# Nanobody substitutions against a DUF2524 domain-containing protein

The target is a DUF2524 domain-containing protein from Bacillaceae.

Target sequence: MATHKSMDECLGRCENTLEYAQQQYEESAKQEHYNTDGYTDALMRLEDSFNELTVMKNSANDQQRDELDRMKIRVQDLQHAMVVRRR

Starting nanobody, numbered sequentially along the chain: EVQLVESGGGLVQPGGSLRLSCAASGRTSSIFEMGWFRQAPGKGRELVASIFSGAGSTYYPDSVEGRFTISRDNAKRMVYLQMNSLRAEDTAVYYCAAEAKRTLSTDADYWGQGTQVTVSS

Here is the predicted structure of the unmutated complex.
């Protein structure tokens, strides 16, 4: 069972990463985005967050697992949107 | 500021279907997740479906998986809940909710007024 503190810290880090990645995603839509370093960094961080959530899920109880699963979907959703736009 | 208005509730027999609609207005561009909650008498609100604003990924709890489908029409700023194979335990007030910054929960930023769904023979 994951502790409430370790769960909150994990979800908080993921929310920060999502906020950063969302910002990069929105900047790319303005067509002034020729610097791909931030966009690529955001995609890498999203992948890291997904892996972190997967690891935390291994020690989660049923209630924590549901919350982690929803966060994983949110991460993948933004990840997919960012990959499609880059093409 | 986002406003949500539900419609489509009503009385239906077990095994029947209903489609709920949620019209969103205002500054909807910041919404990351929308979904449907329900609240049966004497119980807390529970999430029954959500949809994300990016690629349109969806989530359902086990209690409704395979029976309920959430969808969206971005041009009309509508989110729909198709409910099939309805059961008496699905009787509840259904609320549309939206979240701008964090995972959709009972502390969501925006809520509709609710629409009653009653499943009874």
């Amino acid at each position: 069972m994951a502790t409430h503190k370790s769960m909150d810290e994990c979800l908080g880090r993921c929310e920060n990463t999502l906020e950063y990645a969302q910002q990069q995603y929105e900047e790319s839509a303005k067509q002034e985005h020729y610097n791909t370093d931030g966009y690529t960094d955001a995609l890498m961080r999203l992948e890291d967050s997904f892996n972190e959530l997967t690891v935390m899920k291994n020690s989660a109880n049923d209630q924590q697992r549901d919350e982690l699963d929803r966060m994983k979907i949110r991460v993948q959703d933004l990840q997919h949107a960012m990959v499609v736009r880059r093409r | 500021e986002v406003q949500l208005v539900e419609s489509g509730g009503g009385l239906v027999q077990p095994g029947g279907s209903l489609r709920l609609s949620c019209a969103a207005s205002g500054r909807t561009s910041s919404i990351f997740e929308m979904g449907w909650f329900r609240q049966a008498p004497g119980k807390g609100r529970e999430l029954v479906a959500s949809i994300f604003s990016g690629a349109g990924s969806t989530y359902y709890p086990d209690s409704v998986e395979g029976r309920f489908t959430i969808s969206r029409d971005n041009a009309k700023r509508m989110v729909y809940l198709q409910m099939n194979s309805l059961r008496a335990e699905d009787t509840a007030v259904y609320y549309c909710a939206a979240e701008a910054k964090r995972t959709l929960s009972t502390d969501a930023d925006y809520w509709g007024q609710g629409t009653q769904v009653t499943v009874s023979s």

All structures and effects on binding described here come from computational prediction, not from measurement at the bench.

## The CDR2 and CDR3 loops

Trial 1 changes F to D at position 52 and A to N at position 55, both in the binder's CDR2. The variant is predicted to engage the target less strongly than the starting design, which serves as the reference. Neither design can be placed reliably on the target, so contacts cannot explain the decline or divide it between the substitutions. Both are dropped.

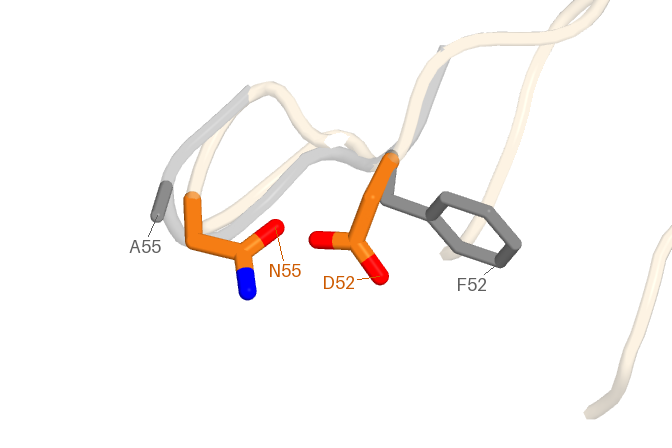
F to D at position 52 and A to N at position 55, with the old binder overlaid on the new pose, old side chains gray and new ones orange; target residues, blue in the close-ups, are too distant to appear. Dashes in these pictures mark polar contacts in a single prediction; the description keeps to bonds found in a majority of the models.

Trial 2 builds R to Y at position 102, in CDR3, into the reference. The modelled binding is neither stronger nor weaker. Trading a positive charge for an aromatic ring leaves the binding geometry as uncertain as before, and R102 stays.

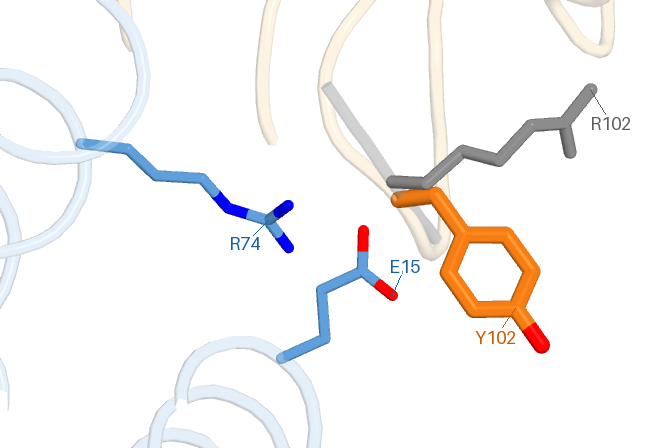
R to Y at position 102, with target E15 and R74.

Trial 3 changes G to D at position 54, in CDR2. By prediction, the binder may well hold the target less avidly. Aspartate adds a negative charge and restricts a flexible backbone, but with no dependable pose for either design, the cause is unknown. The substitution is discarded.

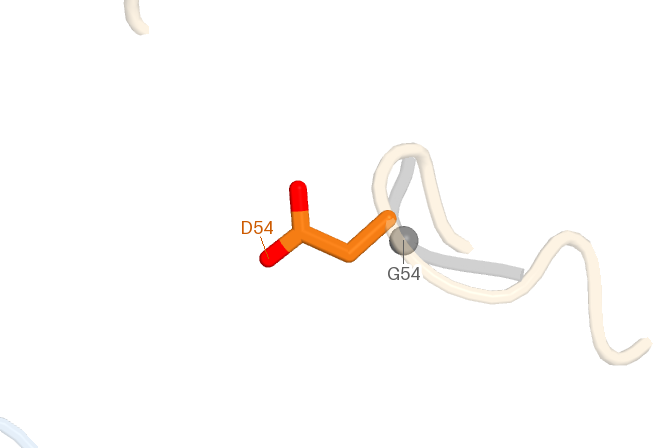
G to D at position 54, with the old binder overlaid on the new pose and no target residue near enough to show.

Trial 4 changes L to R at position 104, in CDR3. In silico, affinity improves over the reference. The binder now has a credible placement, in which R104 forms salt bridges with target D8 and E67. These acids are far apart in sequence but close in the fold, and a long, positively charged side chain can reach both. That pairing, unavailable to leucine, probably helps to fix the binder's orientation. This variant becomes the reference.

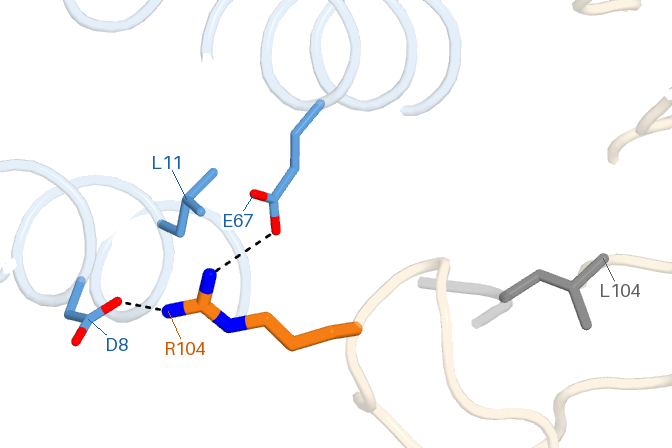
L to R at position 104, with the old binder overlaid on the new pose, beside target D8, L11 and E67.

Trial 5 combines A to D at position 55 with R back to L at position 104. One would expect this variant to bind far more weakly than the reference. In the reference, the backbone of binder A55 hydrogen-bonds to target D77 while R104 holds its salt bridges, but the variant has no trustworthy pose. Leucine removes the charge pairing, and aspartate would bring a negative charge close to target D77. Either could contribute, and neither is kept.

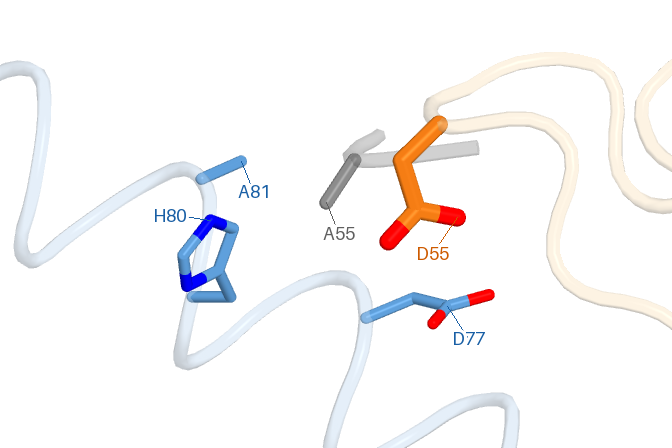
A to D at position 55, with target D77, H80 and A81.

## Around target D77, R70 and Q22

Trial 6 changes G to A at position 56, in CDR2. Relative to the reference, this gives an equivalent binder in the prediction. Both residues hydrogen-bond to target D77 through the backbone, so the added methyl group appears to be tolerated. Elsewhere, binder R102 loses its contact with target E19 but also moves away from the like charge of target R74. The reference keeps G56.

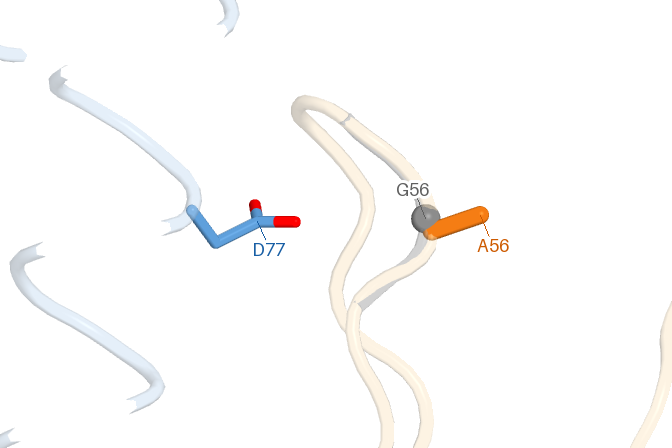
G to A at position 56, with target D77.

Trial 7 changes E to Y at position 33, in CDR1. The variant is predicted to engage the target far less strongly than the reference. Binder E33 forms a salt bridge with target R70, and with tyrosine in its place the model no longer settles on a binding geometry. Tyrosine is bulkier and uncharged, which suggests that this site needs a compact acidic partner for the arginine. E33 is retained.

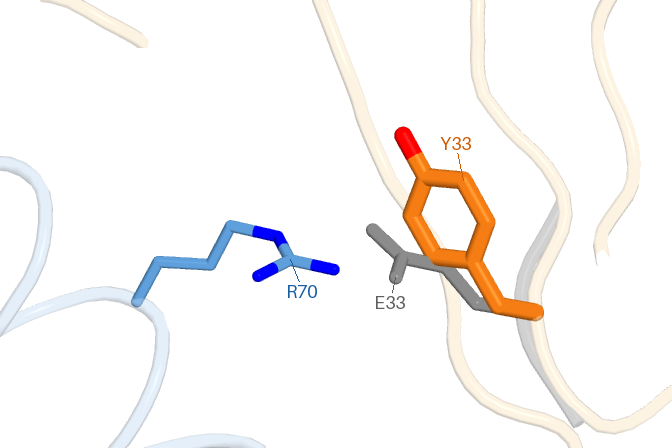
E to Y at position 33, with the variant overlaid on the earlier design's pose, beside target R70.

Trial 8 builds G to F at position 54 into the reference. The variant is computed to be the stronger binder. Glycine offers only a backbone hydrogen bond to target D77. Phenylalanine keeps that bond and lays its ring against target Q22, Y25, D77 and L78. A broad nonpolar ring suits the aromatic and aliphatic surfaces of Y25 and L78, and probably fills space that glycine leaves empty.

The gain comes although binder R104 loses its salt bridge to target E67 in this model. Binder R102 also leaves both its contact with target E19 and its unfavorable proximity to target R74. F54 is carried forward.

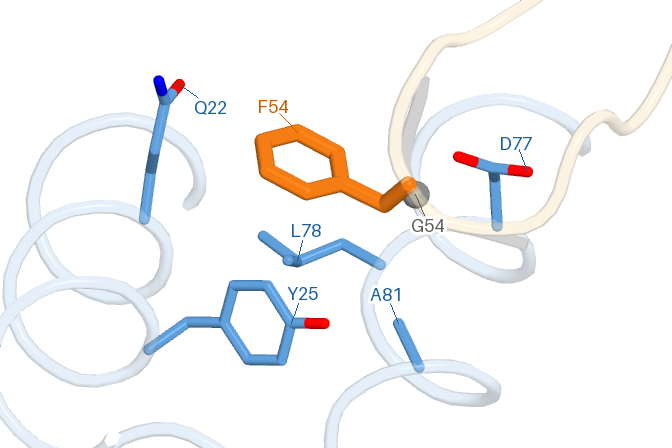
G to F at position 54, with target Q22, Y25, D77, L78 and A81.

Trial 9 changes F to N at position 32, in CDR1. With this substitution, the prediction is that the binder may well hold the target more avidly. Binder F32 rests against target R74, whereas N32 forms a hydrogen bond with target Q22. A small amide seems better matched than a hydrophobic ring to these polar surroundings. It also engages a residue that binder F54 already touches, so CDR1 and CDR2 now meet the same patch. This variant is the new reference.

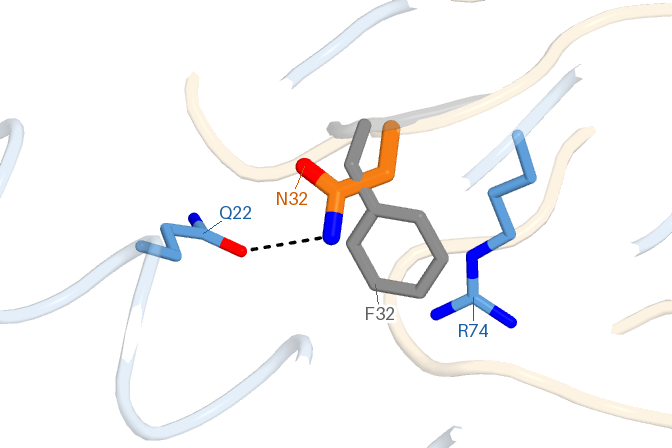
F to N at position 32, with target Q22 and R74.

Trial 10 pairs E to Q at position 33 with Y to A at position 59, in CDR2. In silico, affinity declines sharply relative to the reference. Before the change, binder E33 is salt-bridged to target R70, and binder Y59 lies across target D69, R70 and I73. Afterwards, the binder cannot be positioned with confidence. Glutamine keeps the shape of glutamate without its charge, and alanine removes the ring, so R70 is deprived of two partners at once. Their separate costs are unknown, and both substitutions are dropped.

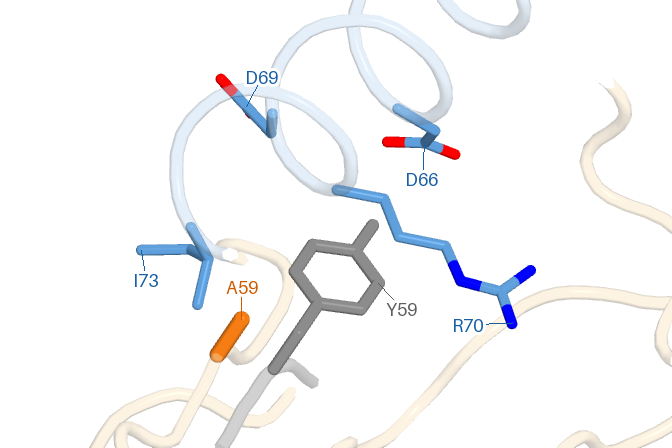
Y to A at position 59, with target D66, D69, R70 and I73.

## CDR2 positions 53 to 56

Trial 11 changes S to I at position 53. One would expect the variant to bind more weakly than the reference. Serine and isoleucine both only graze target D77, so the larger side chain gains no useful contact. Meanwhile, the hydrogen bond between binder N32 and target Q22 disappears. A bulky, branched residue here may disturb the way CDR1 and CDR2 sit together. S53 stays.

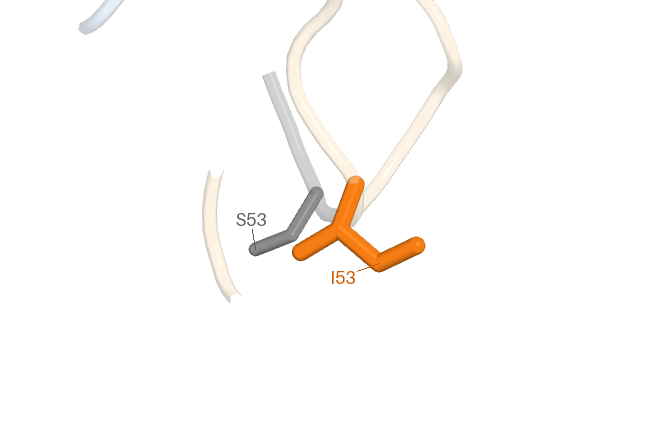
S to I at position 53, with no target residue near enough to show.

Trial 12 changes F to L at position 54. Relative to the reference, this makes a far poorer predicted binder. Leucine preserves the backbone bond to target D77 and still meets target Y25 and L78, adding a contact with A81. However, it gives up the ring's close fit against target Q22 and D77, and binder N32 loses its hydrogen bond to Q22. Hydrophobic character alone is apparently insufficient, and the flat shape and reach of the ring seem to matter. The reference keeps F54.

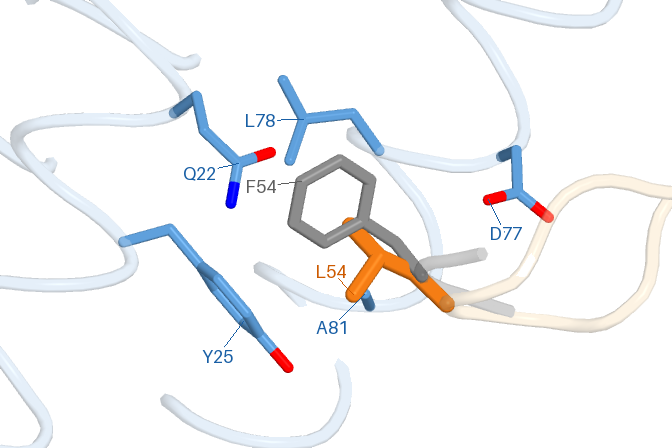
F to L at position 54, with target Q22, Y25, D77, L78 and A81.

Trial 13 changes G to P at position 56. The variant is modelled as engaging the target far less strongly than the reference. The backbone hydrogen bond from G56 to target D77 gives way to a glancing contact, and the bond from binder N32 to target Q22 is lost too. Proline has no backbone NH to donate, and its ring constrains the loop. Since alanine keeps the bond to D77 and is tolerated in trial 6, the likely requirement is a free NH in the right orientation. Proline is rejected.

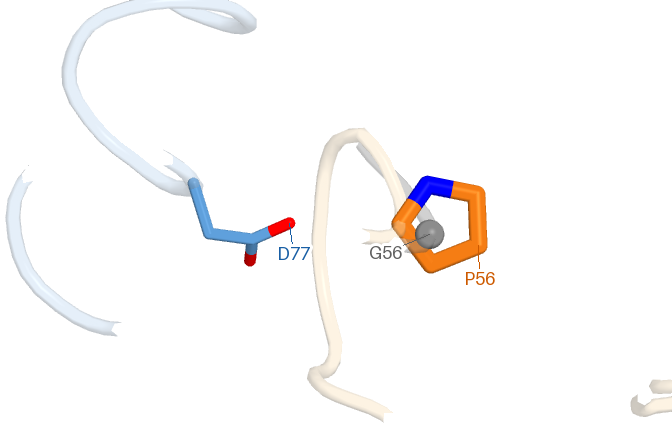
G to P at position 56, with target D77.

Trial 14 builds A to N at position 55 into the reference, this time alone. The variant is predicted to be a much weaker binder. Binder A55 bonds to target D77 through its backbone and sits snugly against D77 and target H80, while the asparagine variant has no reliable placement. A larger, polar side chain probably does not fit where the loop approaches the helix so closely. This agrees with trials 1 and 5, although only here is position 55 isolated. A55 is retained.

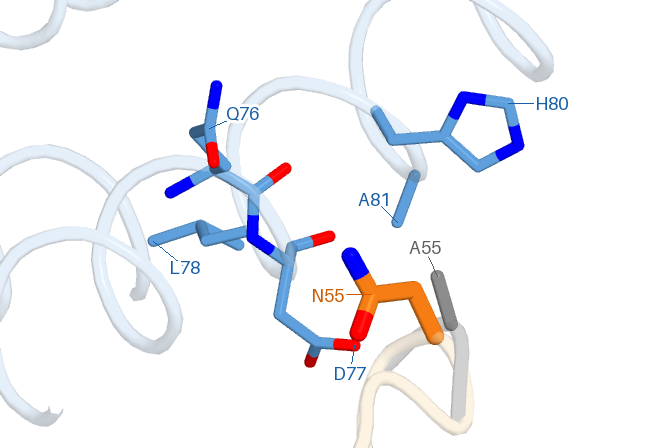
A to N at position 55, with the variant overlaid on the earlier design's pose, beside target Q76, D77, L78, H80 and A81.

## CDR3 positions 103 to 105

Trial 15 combines T to D at position 103 with R to H at position 104. The model suggests that the binder may well hold the target less avidly. In the reference, the backbone of binder T103 hydrogen-bonds to target R70. Binder R104 leans against target L11 and, in this model, again bridges both D8 and E67.

All of these contacts vanish in the variant. Binder D103 lies against target E19, placing two negative charges together, and H104 only brushes that same residue. Histidine is shorter than arginine and mostly neutral, so both repulsion and lost salt bridges are plausible causes. Neither substitution is kept.

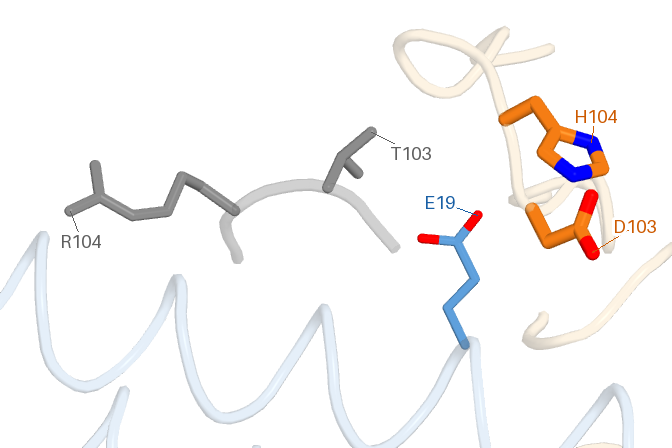
T to D at position 103 and R to H at position 104, with the old binder overlaid on the new pose, beside target E19.

Trial 16 changes S to G at position 105. In silico, affinity is on par with the reference. Serine rests against target R70, whereas glycine makes only marginal contact with R70 and target E67. The serine side chain therefore seems to contribute little at this stage. The reference is unchanged.

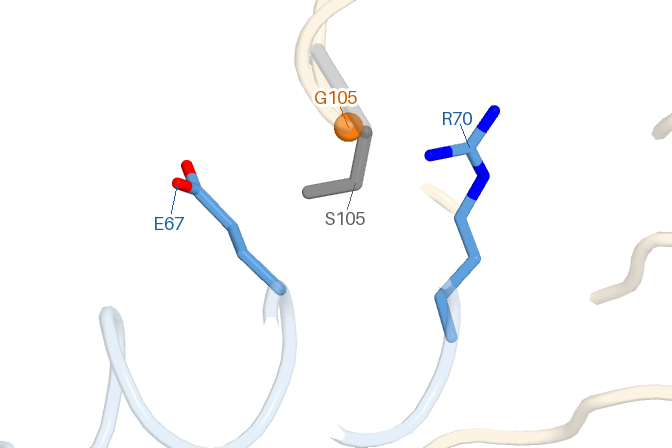
S to G at position 105, with target E67 and R70.

## The flanks of CDR2 and CDR3

Trial 17 pairs S to L at position 57, in CDR2, with K to N at position 101, in CDR3. One would expect this variant to bind more tightly than the reference. Binder S57 touches target D77 and hydrogen-bonds to it through both side chain and backbone. Leucine gives up the side-chain bond, keeps the backbone one and spreads across target I73, Q76 and D77.

At position 101, the lysine's salt bridge with target E19 is replaced by a hydrogen bond from asparagine to target R74. Binder T103 also gains a contact with target L11. Wider nonpolar coverage at 57 and a neutral partner for R74 could each help, but the trial cannot separate them. Both substitutions are carried forward.

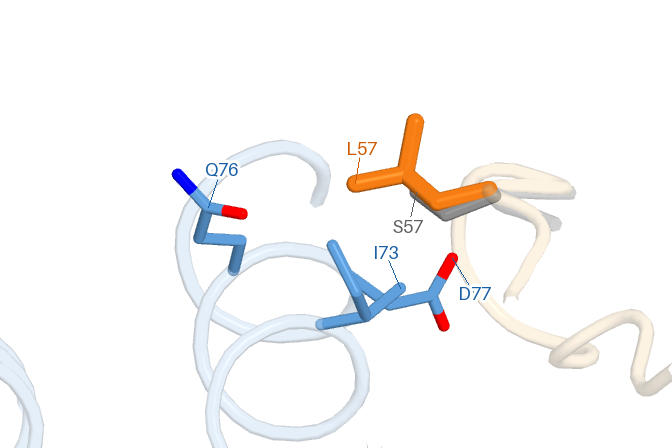
S to L at position 57, with target I73, Q76 and D77.

Trial 18 changes F to L at position 54 again, now alongside L57 and N101. Relative to the reference, the variant is a poorer binder in the prediction. Leucine keeps the backbone bond to target D77 and touches target L78 and A81, but reaches neither Q22 nor Y25. Binder N32 again loses its bond to Q22, and a new contact between binder T103 and target E15 does not make up the difference. The decline is smaller than in trial 12, but it supports the same preference for a ring. F54 stays.

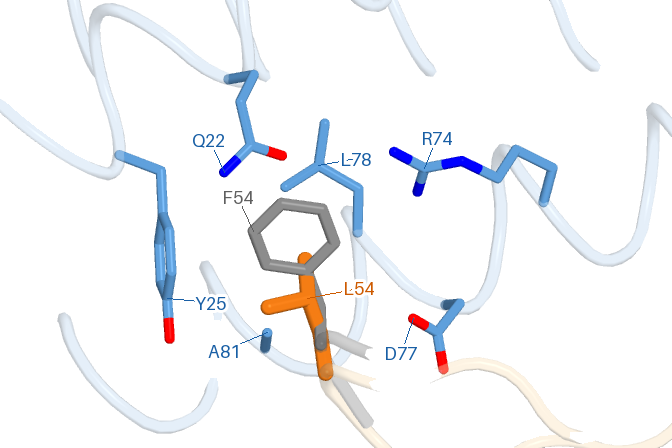
F to L at position 54, with target Q22, Y25, R74, D77, L78 and A81.

Trial 19 changes Y to F at position 59. The variant is predicted to engage the target about as strongly as the reference. Removing the hydroxyl removes a hydrogen bond to the backbone of target D66, but the ring still covers target D69, R70 and I73 and now rests against D66 as well. The ring thus appears to matter more than the hydroxyl. The reference keeps Y59.

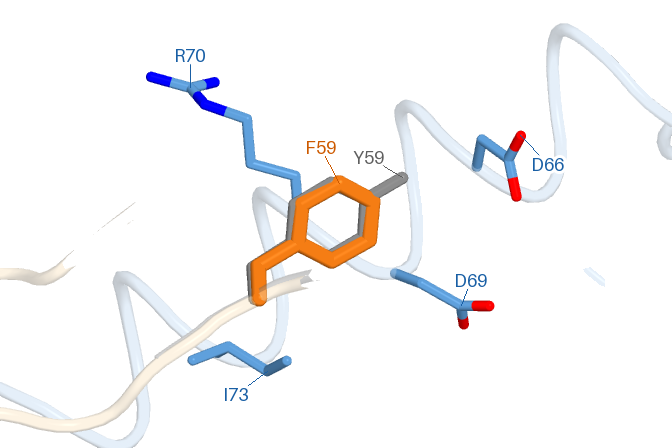
Y to F at position 59, with target D66, D69, R70 and I73.

## What this target wants from a binder

The best design is the variant from trial 17. It differs from the start by F to N at position 32, G to F at 54, S to L at 57, K to N at 101 and L to R at 104. It is predicted to bind far better than the starting design, with a confidently modelled interface.

Final sequence: EVQLVESGGGLVQPGGSLRLSCAASGRTSSINEMGWFRQAPGKGRELVASIFSFAGLTYYPDSVEGRFTISRDNAKRMVYLQMNSLRAEDTAVYYCAAEANRTRSTDADYWGQGTQVTVSS

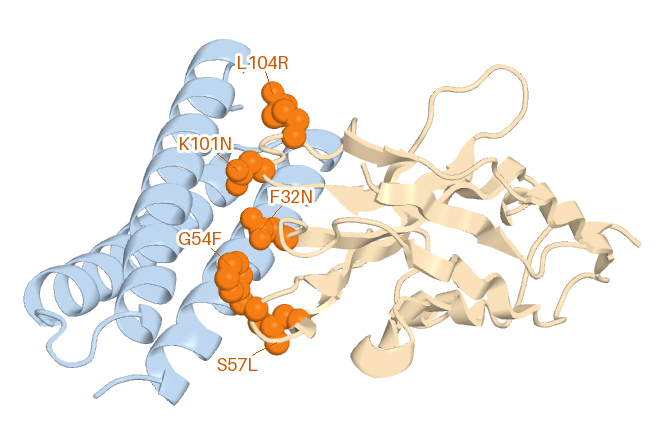
The whole final complex, with the target pale blue, the binder pale orange and the side chains that differ from the start shown as orange spheres.

The predictions favor a CDR2 loop whose backbone, from position 54 to 57, hydrogen-bonds to target D77. Around that core, they favor an aromatic ring at 54 against target Q22, Y25 and L78, a small serine at 53, alanine at 55, and glycine or alanine at 56. Binder F52 and L57 cover the helix around target I73, and position 59 continues that coverage equally well with tyrosine or phenylalanine.

Beyond CDR2, the predictions favor complementary charges: glutamate at binder position 33 for target R70, and arginine at 104 for target D8 and E67. Asparagine suits position 32, facing target Q22. Binder N101 bonds to target R74, although its benefit is seen only together with L57. In the final model, binder R102 makes backbone bonds to target R70 and R74, T103 meets target L11, and S105 bonds to target E67. Two like-charge pairs remain, binder D62 near target D66 and binder R102 near target R70, and the value of relieving them in this design is untested.

The predictions argue against proline at binder position 56, larger polar residues at 55, isoleucine at 53, leucine or aspartate at 54, and substitutions that strip the charge from 33 or 104.